# Fitting a minibinder to the hydrophobic face of a DUF354 protein

A tryptophan projects from a helix of the target, a DUF354 domain-containing protein from the Bacteroidota/Chlorobiota group, amid leucines and other aromatic residues. A 76-residue minibinder is modelled against this surface.

Target sequence: MRVLFYFVHPAKFHLFKATVNHLKAEGHQVDILITGRDILEELVQKEGWEYTKIFPNGRKMKGVHIWISAGVYMLLTIWKLFWFTWGKKYNLFVSDDLVTFVGRMKGIPSFFVTDDDLKGVPESVILVASAKYVFAPNVCDMGKYNSKKLGYDGYKSLAHLHPNRFTPDYTKVPDELKSTGEDYFFIRTVSATSTHDVGKRGIGDDLLRKIVKVLEPHGRVVLNSEREVAPDMKKYLLDFDKMDVAHIFAYAKVFISDSTTMCAEAAVLGVPALECDDWFNDFKQYEELSGRYKLLQGFSPDDFDGIKAKLDELLSMEDLSSEFQKRREHLLSEKDDVSAFIIWLIENYPNCIKEYFDDSVKVLKQFKQ

Starting binder sequence: SFKDLSIEEKIDFILLIIDNLFKGRFVFGYGPDDFEEEDLPDFFESLTPEQRERIREVFKKKMKEKFPGENFDDFF

Folding the sequences together gives this model.
């Protein structure tokens, strides 16, 4: 079959890595589209995928005014996708963006891919309404589009970090973290503009200093940051291959971040995770990861006393790693091999659809441990 | 080429593109080679608020026809 993947957000590389590689290995034709130059292009290049950029000369339409930039970007994107797909026969589109609209107009079925509640991203309504089906975690609420949700028991991070897909490899950890035999703590800070509404906060430099002060007596602090950090924090920075990051934080004693995505990744690997931001409660996966599985705990950036108390608790546990691996095994007993489910959906489309909606519990049981 | 059109001709052409895209097709005789990447951003910036609203309202109307019962206010 011929499948087109169009992704805008870099997280989709990790979500579909195993799927794309499997479909190519099985002799399917796979077309990969991305917008332009960004971290997603780096990931696709490192994996060796052939791909097309729909804006090969860069993003010259980045406007200061949202209404001009959004309208122009949308129309040009739709047109470029129409042109790229002209005279080509596709069985399925898979996307987090406007190719679902193009598919609707051309009569080509699409899966819209998300892990957000629709109410949280109301601008996505054109993409969801256009799509034939929505691929999302069962915990995500698509409102009136729940009837076309191909839901799974899990999170997007399980697509690439499930034990069938990922085994931590200690040889990928930089030698400087291994040379002393010390435990290390992994702190990840994101750009203020990449994941946040205006006025919402993550780990600022003052909080970072306080966290580092708590952790330094207990081992090495590793800082990986999308944003520039204060000069006194630069000595903690460690640069490494982006394809290796999961191997590195998998061996961390504790993971601390304002990245919801990476906190979920650490949690599903059974690494004790603290999310420090104003948005950790915005996603239903947090309730499960924190409440049911106790793999993750969120804190306001103003709640340093709570953060410190939690770090002190974790660092006082005699068998911390063993306890969190037991919590992880509980999660894995209830959650899907997400990539196996995606592959099954694509390879068996459209016959899988009736089977899935007749008894999704029975279908998803195939992808559980 | 698109660059050589008057502002009113550019508006009419964009409205024709929108109409044809909602029918699942390109405008006959035109393709990506008829545009430069900068032509559309510069064109939209050159419009009056009334001209932008005219294009936006046509697109919004087409959306409502294609997806009845949906609210696109947050999108526009």
């Amino acid at each position: 079959m011929r499948v087109l993947f169009y992704f805008v957000h870099p997280a989709k590389f990790h979500l579909f890595k195993a799927t794309v590689n499997h479909l190519k290995a099985e002799g399917h034709q796979v077309d990969i589209l991305i917008t332009g130059r960004d971290i997603l292009e780096e990931l696709v290049q490192k994996e060796g995928w052939e791909y097309t950029k729909i804006f090969p000369n860069g993003r010259k339409m980045k406007g200061v005014h949202i209404w001009i930039s959004a309208g122009v970007y949308m129309l040009l994107t739709i047109w470029k996708l129409f042109w790229f797909t002209w005279g080509k026969k596709y069985n399925l589109f898979v996307s987090d963006d406007l190719v679902t609209f193009v598919g609707r107009m051309k009569g080509i079925p699409s899966f819209f891919v998300t892990d957000d509640d629709l109410k949280g991203v109301p601008e996505s309504v054109i993409l969801v309404a256009s799509a034939k089906y929505v691929f999302a975690p069962n915990v995500c609420d698509m409102g009136k589009y729940n009837s076309k949700k191909l839901g799974y028991d899990g999170y997007k991070s399980l697509a690439h970090l499930h034990p069938n897909r990922f085994t931590p490899d200690y040889t990928k950890v930089p030698d400087e973290l291994k040379s002393t035999g010390e435990d290390y703590f992994f702190i990840r800070t994101v750009s203020a503009t990449s994941t946040h509404d205006v006025g919402k906060r993550g780990i600022g430099d003052d909080l970072l200093r306080k966290i580092v002060k708590v952790l330094e007596p207990h081992g090495r602090v590793v800082l990986n940051s999308e944003r520039e950090v204060a000069p006194d924090m630069k000595k903690y920075l460690l640069d490494f291959d982006k394809m290796d990051v999961a191997h590195i934080f998998a061996y961390a004693k504790v993971f601390i971040s304002d990245s919801t995505t990476m906190c979920a990744e650490a949690a599903v690997l059974g690494v004790p995770a603290l999310e420090c931001d104003d948005w950790f409660n915005d996603f239903k996966q947090y309730e499960e990861l924190s409440g049911r599985y106790k793999l993750l705990q969120g804190f306001s950036p103003d709640d340093f006393d709570g953060i410190k108390a939690k770090l002190d608790e974790l660092l006082s546990m005699e068998d911390l790693s063993s306890e969190f691996q037991k919590r992880r095994e509980h999660l894995l007993s209830e959650k899907d091999d997400v990539s196996a489910f995606i592959i099954w959906l694509i390879e068996n489309y459209p016959n899988c659809i009736k089977e899935y909606f007749d008894d999704s519990v029975k279908v998803l049981k195939q992808f559980k441990q | 080429s698109f660059k050589d059109l008057s502002i009113e001709e550019k508006i009419d052409f964009i409205l024709l593109i929108i109409d044809n895209l909602f029918k699942g097709r390109f405008v006959f005789g035109y393709g990506p080679d008829d545009f430069e990447e900068e032509d559309l951003p510069d064109f939209f910036e050159s419009l009056t608020p009334e001209q932008r609203e005219r294009i936006r309202e046509v697109f919004k109307k087409k959306m409502k026809e294609k997806f009845p019962g949906e609210n696109f206010d947050d999108f526009f």

Every structure and effect on binding described here is a computational prediction, not an experimental measurement. Each round mutates the running best, initially the starting binder, and is compared with it.

## The loop along the target's tryptophans

Round 1 changes binder Phe35 to Leu, and the modelled interface improves greatly. Both side chains rest against target Trp79, but the leucine variant adds a backbone hydrogen bond to it. The smaller side chain may let the loop settle into a better position for that bond. Farther away, binder Phe72 gains target Ala129, while binder Phe67 loses target Phe101. Leu35 is carried forward.

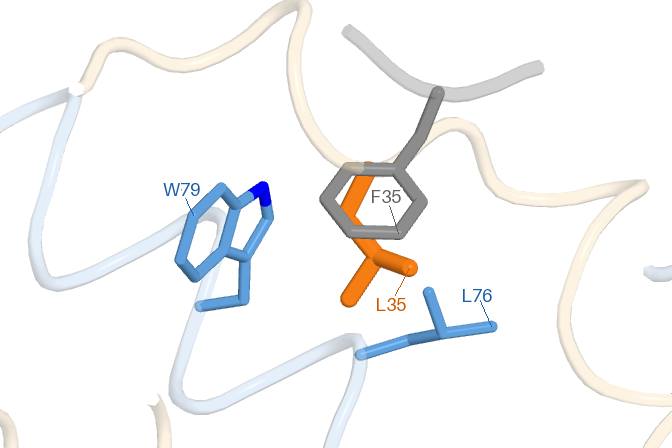
Phe35 to Leu, with the old side chain in gray, the new one in orange, and target Leu76 and Trp79 in blue. Each close-up shows one of several predicted models, with close polar atoms joined by dashes; a bond that most other predictions lack is treated as absent in the text.

Round 2 combines Pro32 to Leu in the loop with Arg52 to Trp in helix 3, and ranks far lower. Pro32 lies against target Trp83 and makes a backbone hydrogen bond to Trp79; leucine loses both interactions and simply leans on Trp79. Trp52 keeps arginine's contact with target Ile68 and adds Gly71, Val72 and Leu75, but the binder shifts position. Either lost proline rigidity or added bulk could be responsible, and both mutations are dropped.

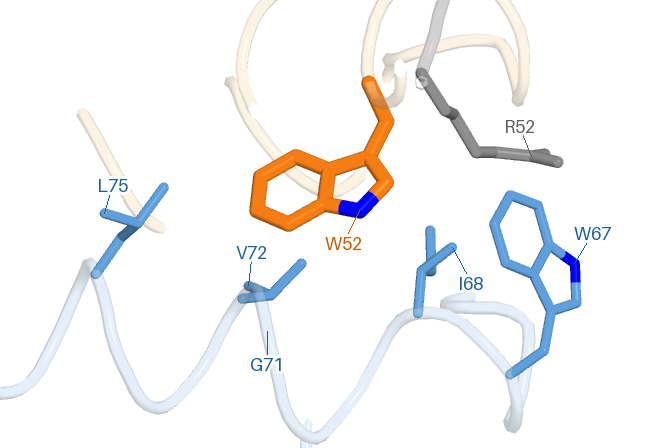
Arg52 to Trp, with target Trp67, Ile68, Gly71, Val72 and Leu75.

In round 3, Arg25 to Thr is predicted to be neutral. Either residue at this loop position touches target Trp86, suggesting that the contact needs neither arginine's length nor its charge. The running best keeps Arg25.

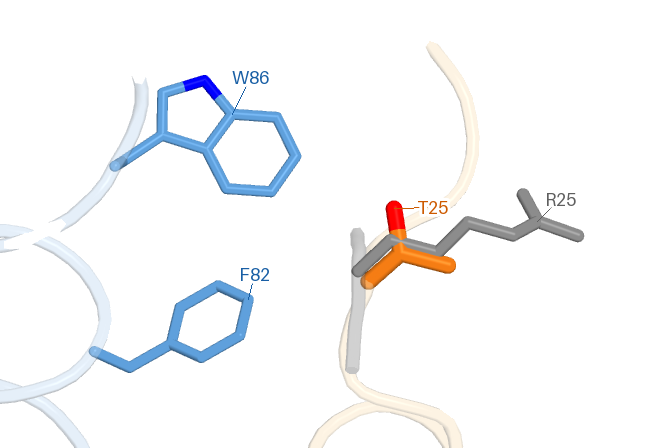
Arg25 to Thr, near target Phe82 and Trp86.

Phe26 to Leu, in round 4, is expected to reduce affinity. The loop phenylalanine spans target Trp79, Phe82 and Trp83, whereas leucine keeps the latter two and trades Trp79 for Trp86. Leucine may fill this aromatic cluster less snugly than a flat ring does. It is not kept.

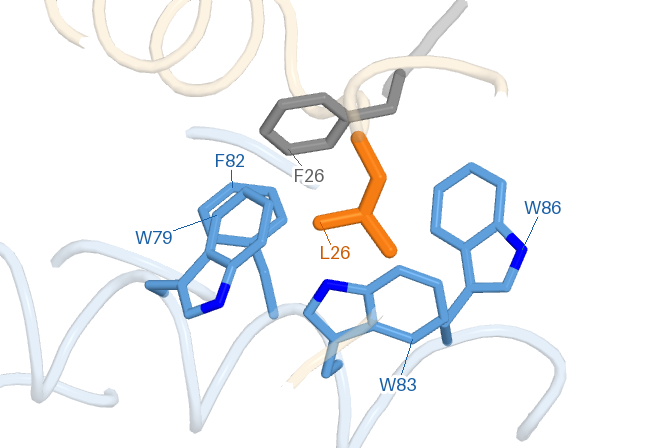
Phe26 to Leu, among target Trp79, Phe82, Trp83 and Trp86.

Round 5 brings Leu21 to Ile, Phe26 to Pro and Asp34 to Tyr, and the design ranks higher. In helix 1, Ile21 retains target Ile78 and Phe82 and also reaches Phe101. In the loop, Pro26 keeps target Trp83 and exchanges Trp79 and Phe82 for Trp86, while Tyr34 grazes Trp79 where aspartate had no stable partner. Binder Phe28 and Phe44 gain target Trp86 and Leu75, respectively.

Proline gives up Trp79 just as leucine did, so that loss need not be decisive. A stiffer loop or the added reach of Ile21 may compensate, but the effects cannot be separated. All three mutations join the running best.

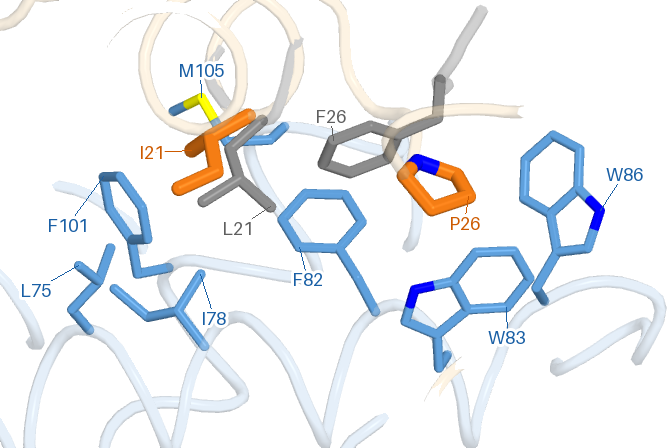
Leu21 to Ile and Phe26 to Pro, with target residues including Ile78, Phe82, Trp83, Trp86 and Phe101.

With round 6's loop mutations, Arg25 to Lys, Phe28 to Thr and Gly31 to Ile, the modelled interface deteriorates sharply. Arg25 and Phe28 both lie against target Trp86, whereas Lys25 only brushes Trp86 and Phe82, and Thr28 makes no lasting contact. Ile31, like glycine, merely skims target Trp79 and Trp83. Uncovering Trp86 is a plausible cost, as is forcing a branched residue into a backbone shape suited to glycine. The set is discarded.

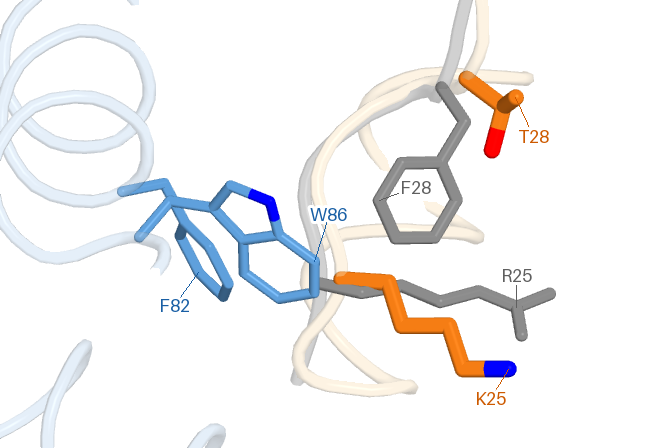
Arg25 to Lys and Phe28 to Thr, beside target Phe82 and Trp86.

## Binder helices 1 and 2 against the target's Trp79 helix

Round 7 pairs Ile17 to Val with Pro41 to Leu and is predicted to be beneficial. In helix 1, the shorter valine preserves the contact with target Trp79. In helix 2, position 41 moves from target Met61, in a loop, to Val72, on the helix that bears Trp79. Leucine's longer nonpolar side chain may suit that surface, although neither mutation is tested alone. Both are retained.

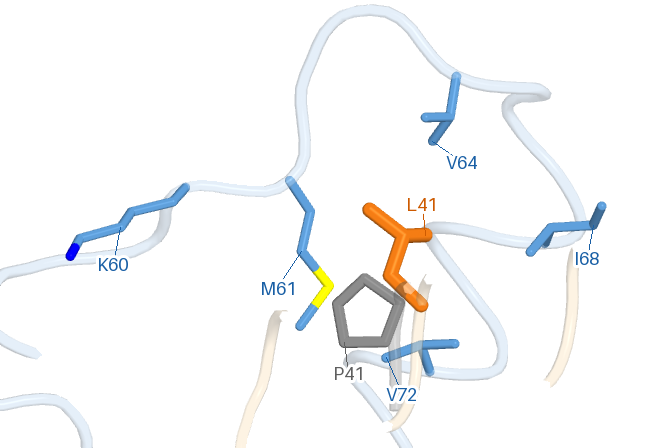
Pro41 to Leu, with target Lys60, Met61, Val64, Ile68 and Val72.

In round 8, Phe13 to Met and Leu40 to Tyr together rank lower. Met13 sits against target Trp79, which phenylalanine hardly reaches. Tyr40 keeps leucine's contacts with target Val72 and Leu76, hydrogen-bonds to their backbone and also meets Trp79. Other contacts appear too, but binder Ile14 loses target Leu75, and binder Ile21 loses target Phe82 and Phe101. Disturbed nonpolar packing along helix 1 may outweigh the new hydrogen bonds. The running best is unchanged.

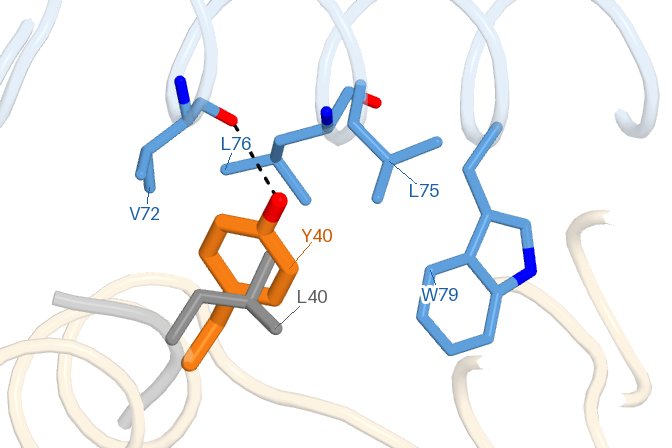
Leu40 to Tyr, with target Val72, Leu75, Leu76 and Trp79.

## Helix 3, the tail and the rim of the interface

Round 9 introduces Glu45 to Ala, Met63 to Ala and Phe75 to Leu, and is predicted to be harmless. In helix 2, Ala45 has only a glancing hold on glutamate's partners, target Val64 and Ile68. In helix 3, Ala63 loses target Phe101 and Ile126. In the tail, Leu75 keeps target Met74 and swaps Ile126 for Pro122. Neighbors may make up the difference, since binder Phe59 gains target Ile126 and binder Glu70 gains target Val125 and Ala129. None of the mutations is adopted.

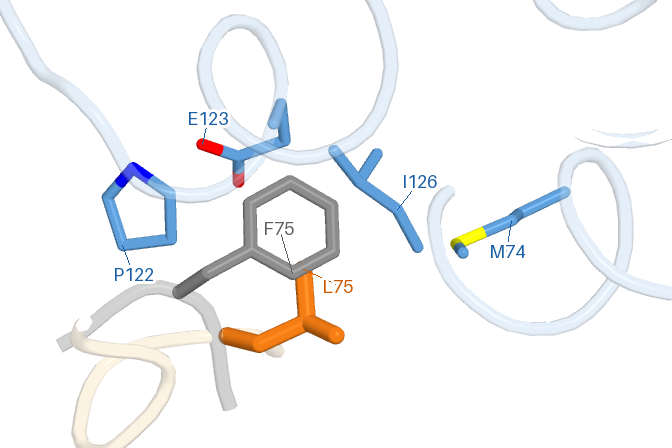
Phe75 to Leu, with target Met74, Pro122, Glu123 and Ile126.

Tyr30 to Met, in round 10, leaves the ranking about level. Both loop side chains lie against target Trp79, so a flexible nonpolar chain apparently serves as well as the ring. Tyr30 stays.

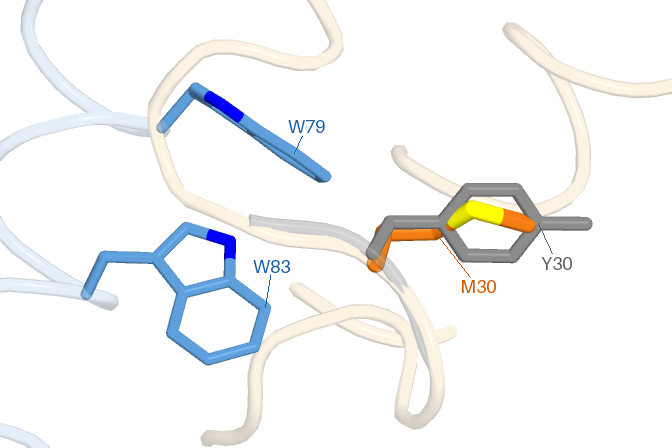
Tyr30 to Met, beside target Trp79 and Trp83.

Round 11 tries Phe28 to Glu, Glu37 to Ile and Glu45 to Lys, with little expected change in affinity. Glu28 still covers target Trp86, unlike the earlier threonine, hinting that reach matters more here than aromaticity. In helix 2, Ile37 gives up glutamate's contact with target Lys60, including a hydrogen bond to its backbone, and meets Tyr73 and Leu76. Lys45 lets go of target Val64 and Ile68. Gains and losses may cancel, and the running best stands.

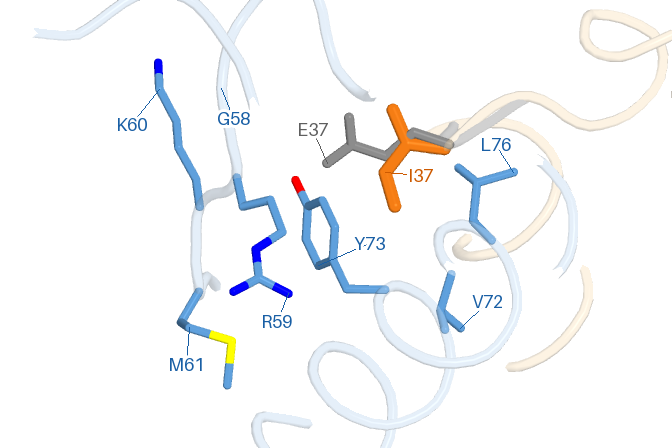
Glu37 to Ile, with target residues including Lys60, Tyr73 and Leu76.

In round 12, Met63 to Leu is predicted to be neutral. Leucine holds target Ile126 but loses Phe101, while contacts in the binder's tail rearrange. Together with the alanine variant, this suggests that methionine is dispensable here, though Met63 remains in the running best.

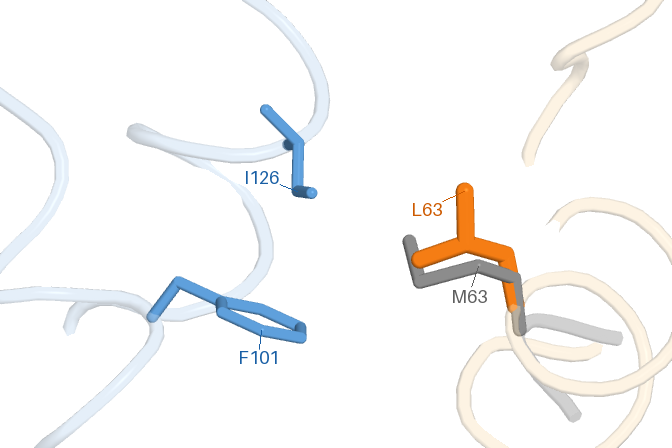
Met63 to Leu, with target Phe101 and Ile126.

Round 13 makes three mutations, Arg25 to Val, Phe59 to Trp and Phe72 to Tyr, and ranks about the same. Val25 maintains the contact with target Trp86. In helix 3, the larger Trp59 keeps target Met74 and adds Phe101. In the tail, Tyr72 loses target Val125, Ile126 and Ala129, perhaps because its hydroxyl suits that nonpolar patch poorly. These effects may offset one another, and the mutations are left out.

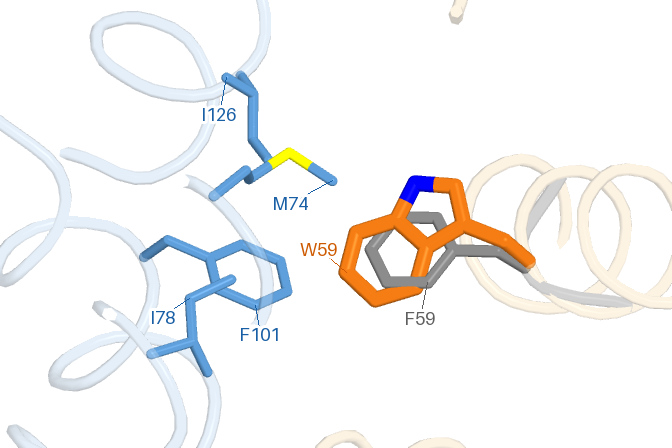
Phe59 to Trp, with target Met74, Ile78, Phe101 and Ile126.

## The whole interface

The best design overall comes from round 7 and carries Val17, Ile21, Pro26, Tyr34, Leu35 and Leu41. It ranks far higher than the start, and its interface is predicted with confidence.

Final binder sequence: SFKDLSIEEKIDFILLVIDNIFKGRPVFGYGPDYLEEEDLLDFFESLTPEQRERIREVFKKKMKEKFPGENFDDFF

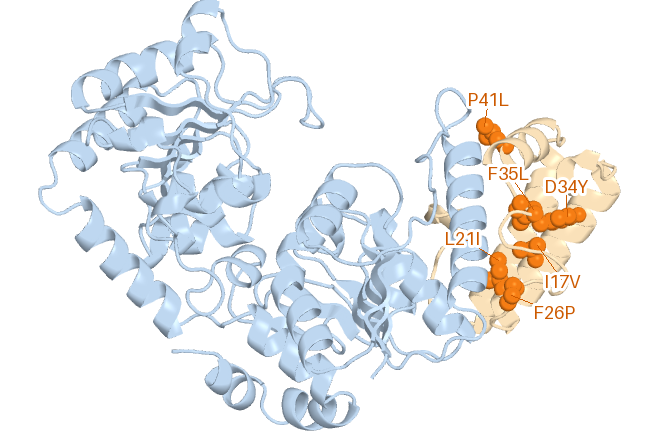
The final complex, with the target in pale blue, the binder in pale orange and the side chains that differ from the start as orange spheres.

The predictions favor a binder whose loop covers the target's tryptophans. Leucine is preferred over phenylalanine at binder position 35, the only gain traced to a single mutation. Binder Pro32 supplies a backbone hydrogen bond to target Trp79, and Pro26 bridges target Trp83 and Trp86. Binder positions 25 and 28 appear to accept varied side chains, provided they reach Trp86.

On the binder's helices, the favored design uses aliphatic residues at 14, 17, 21, 40 and 41 to meet the target's nonpolar surface from Val72 to Phe82, along with Phe101. Binder positions 30, 45, 63 and 75 look tolerant. The predictions argue against leucine at 26, and against combinations that uncover target Trp86, replace binder Pro32 while enlarging residue 52, or add hydrogen bonds at the expense of helix 1 packing.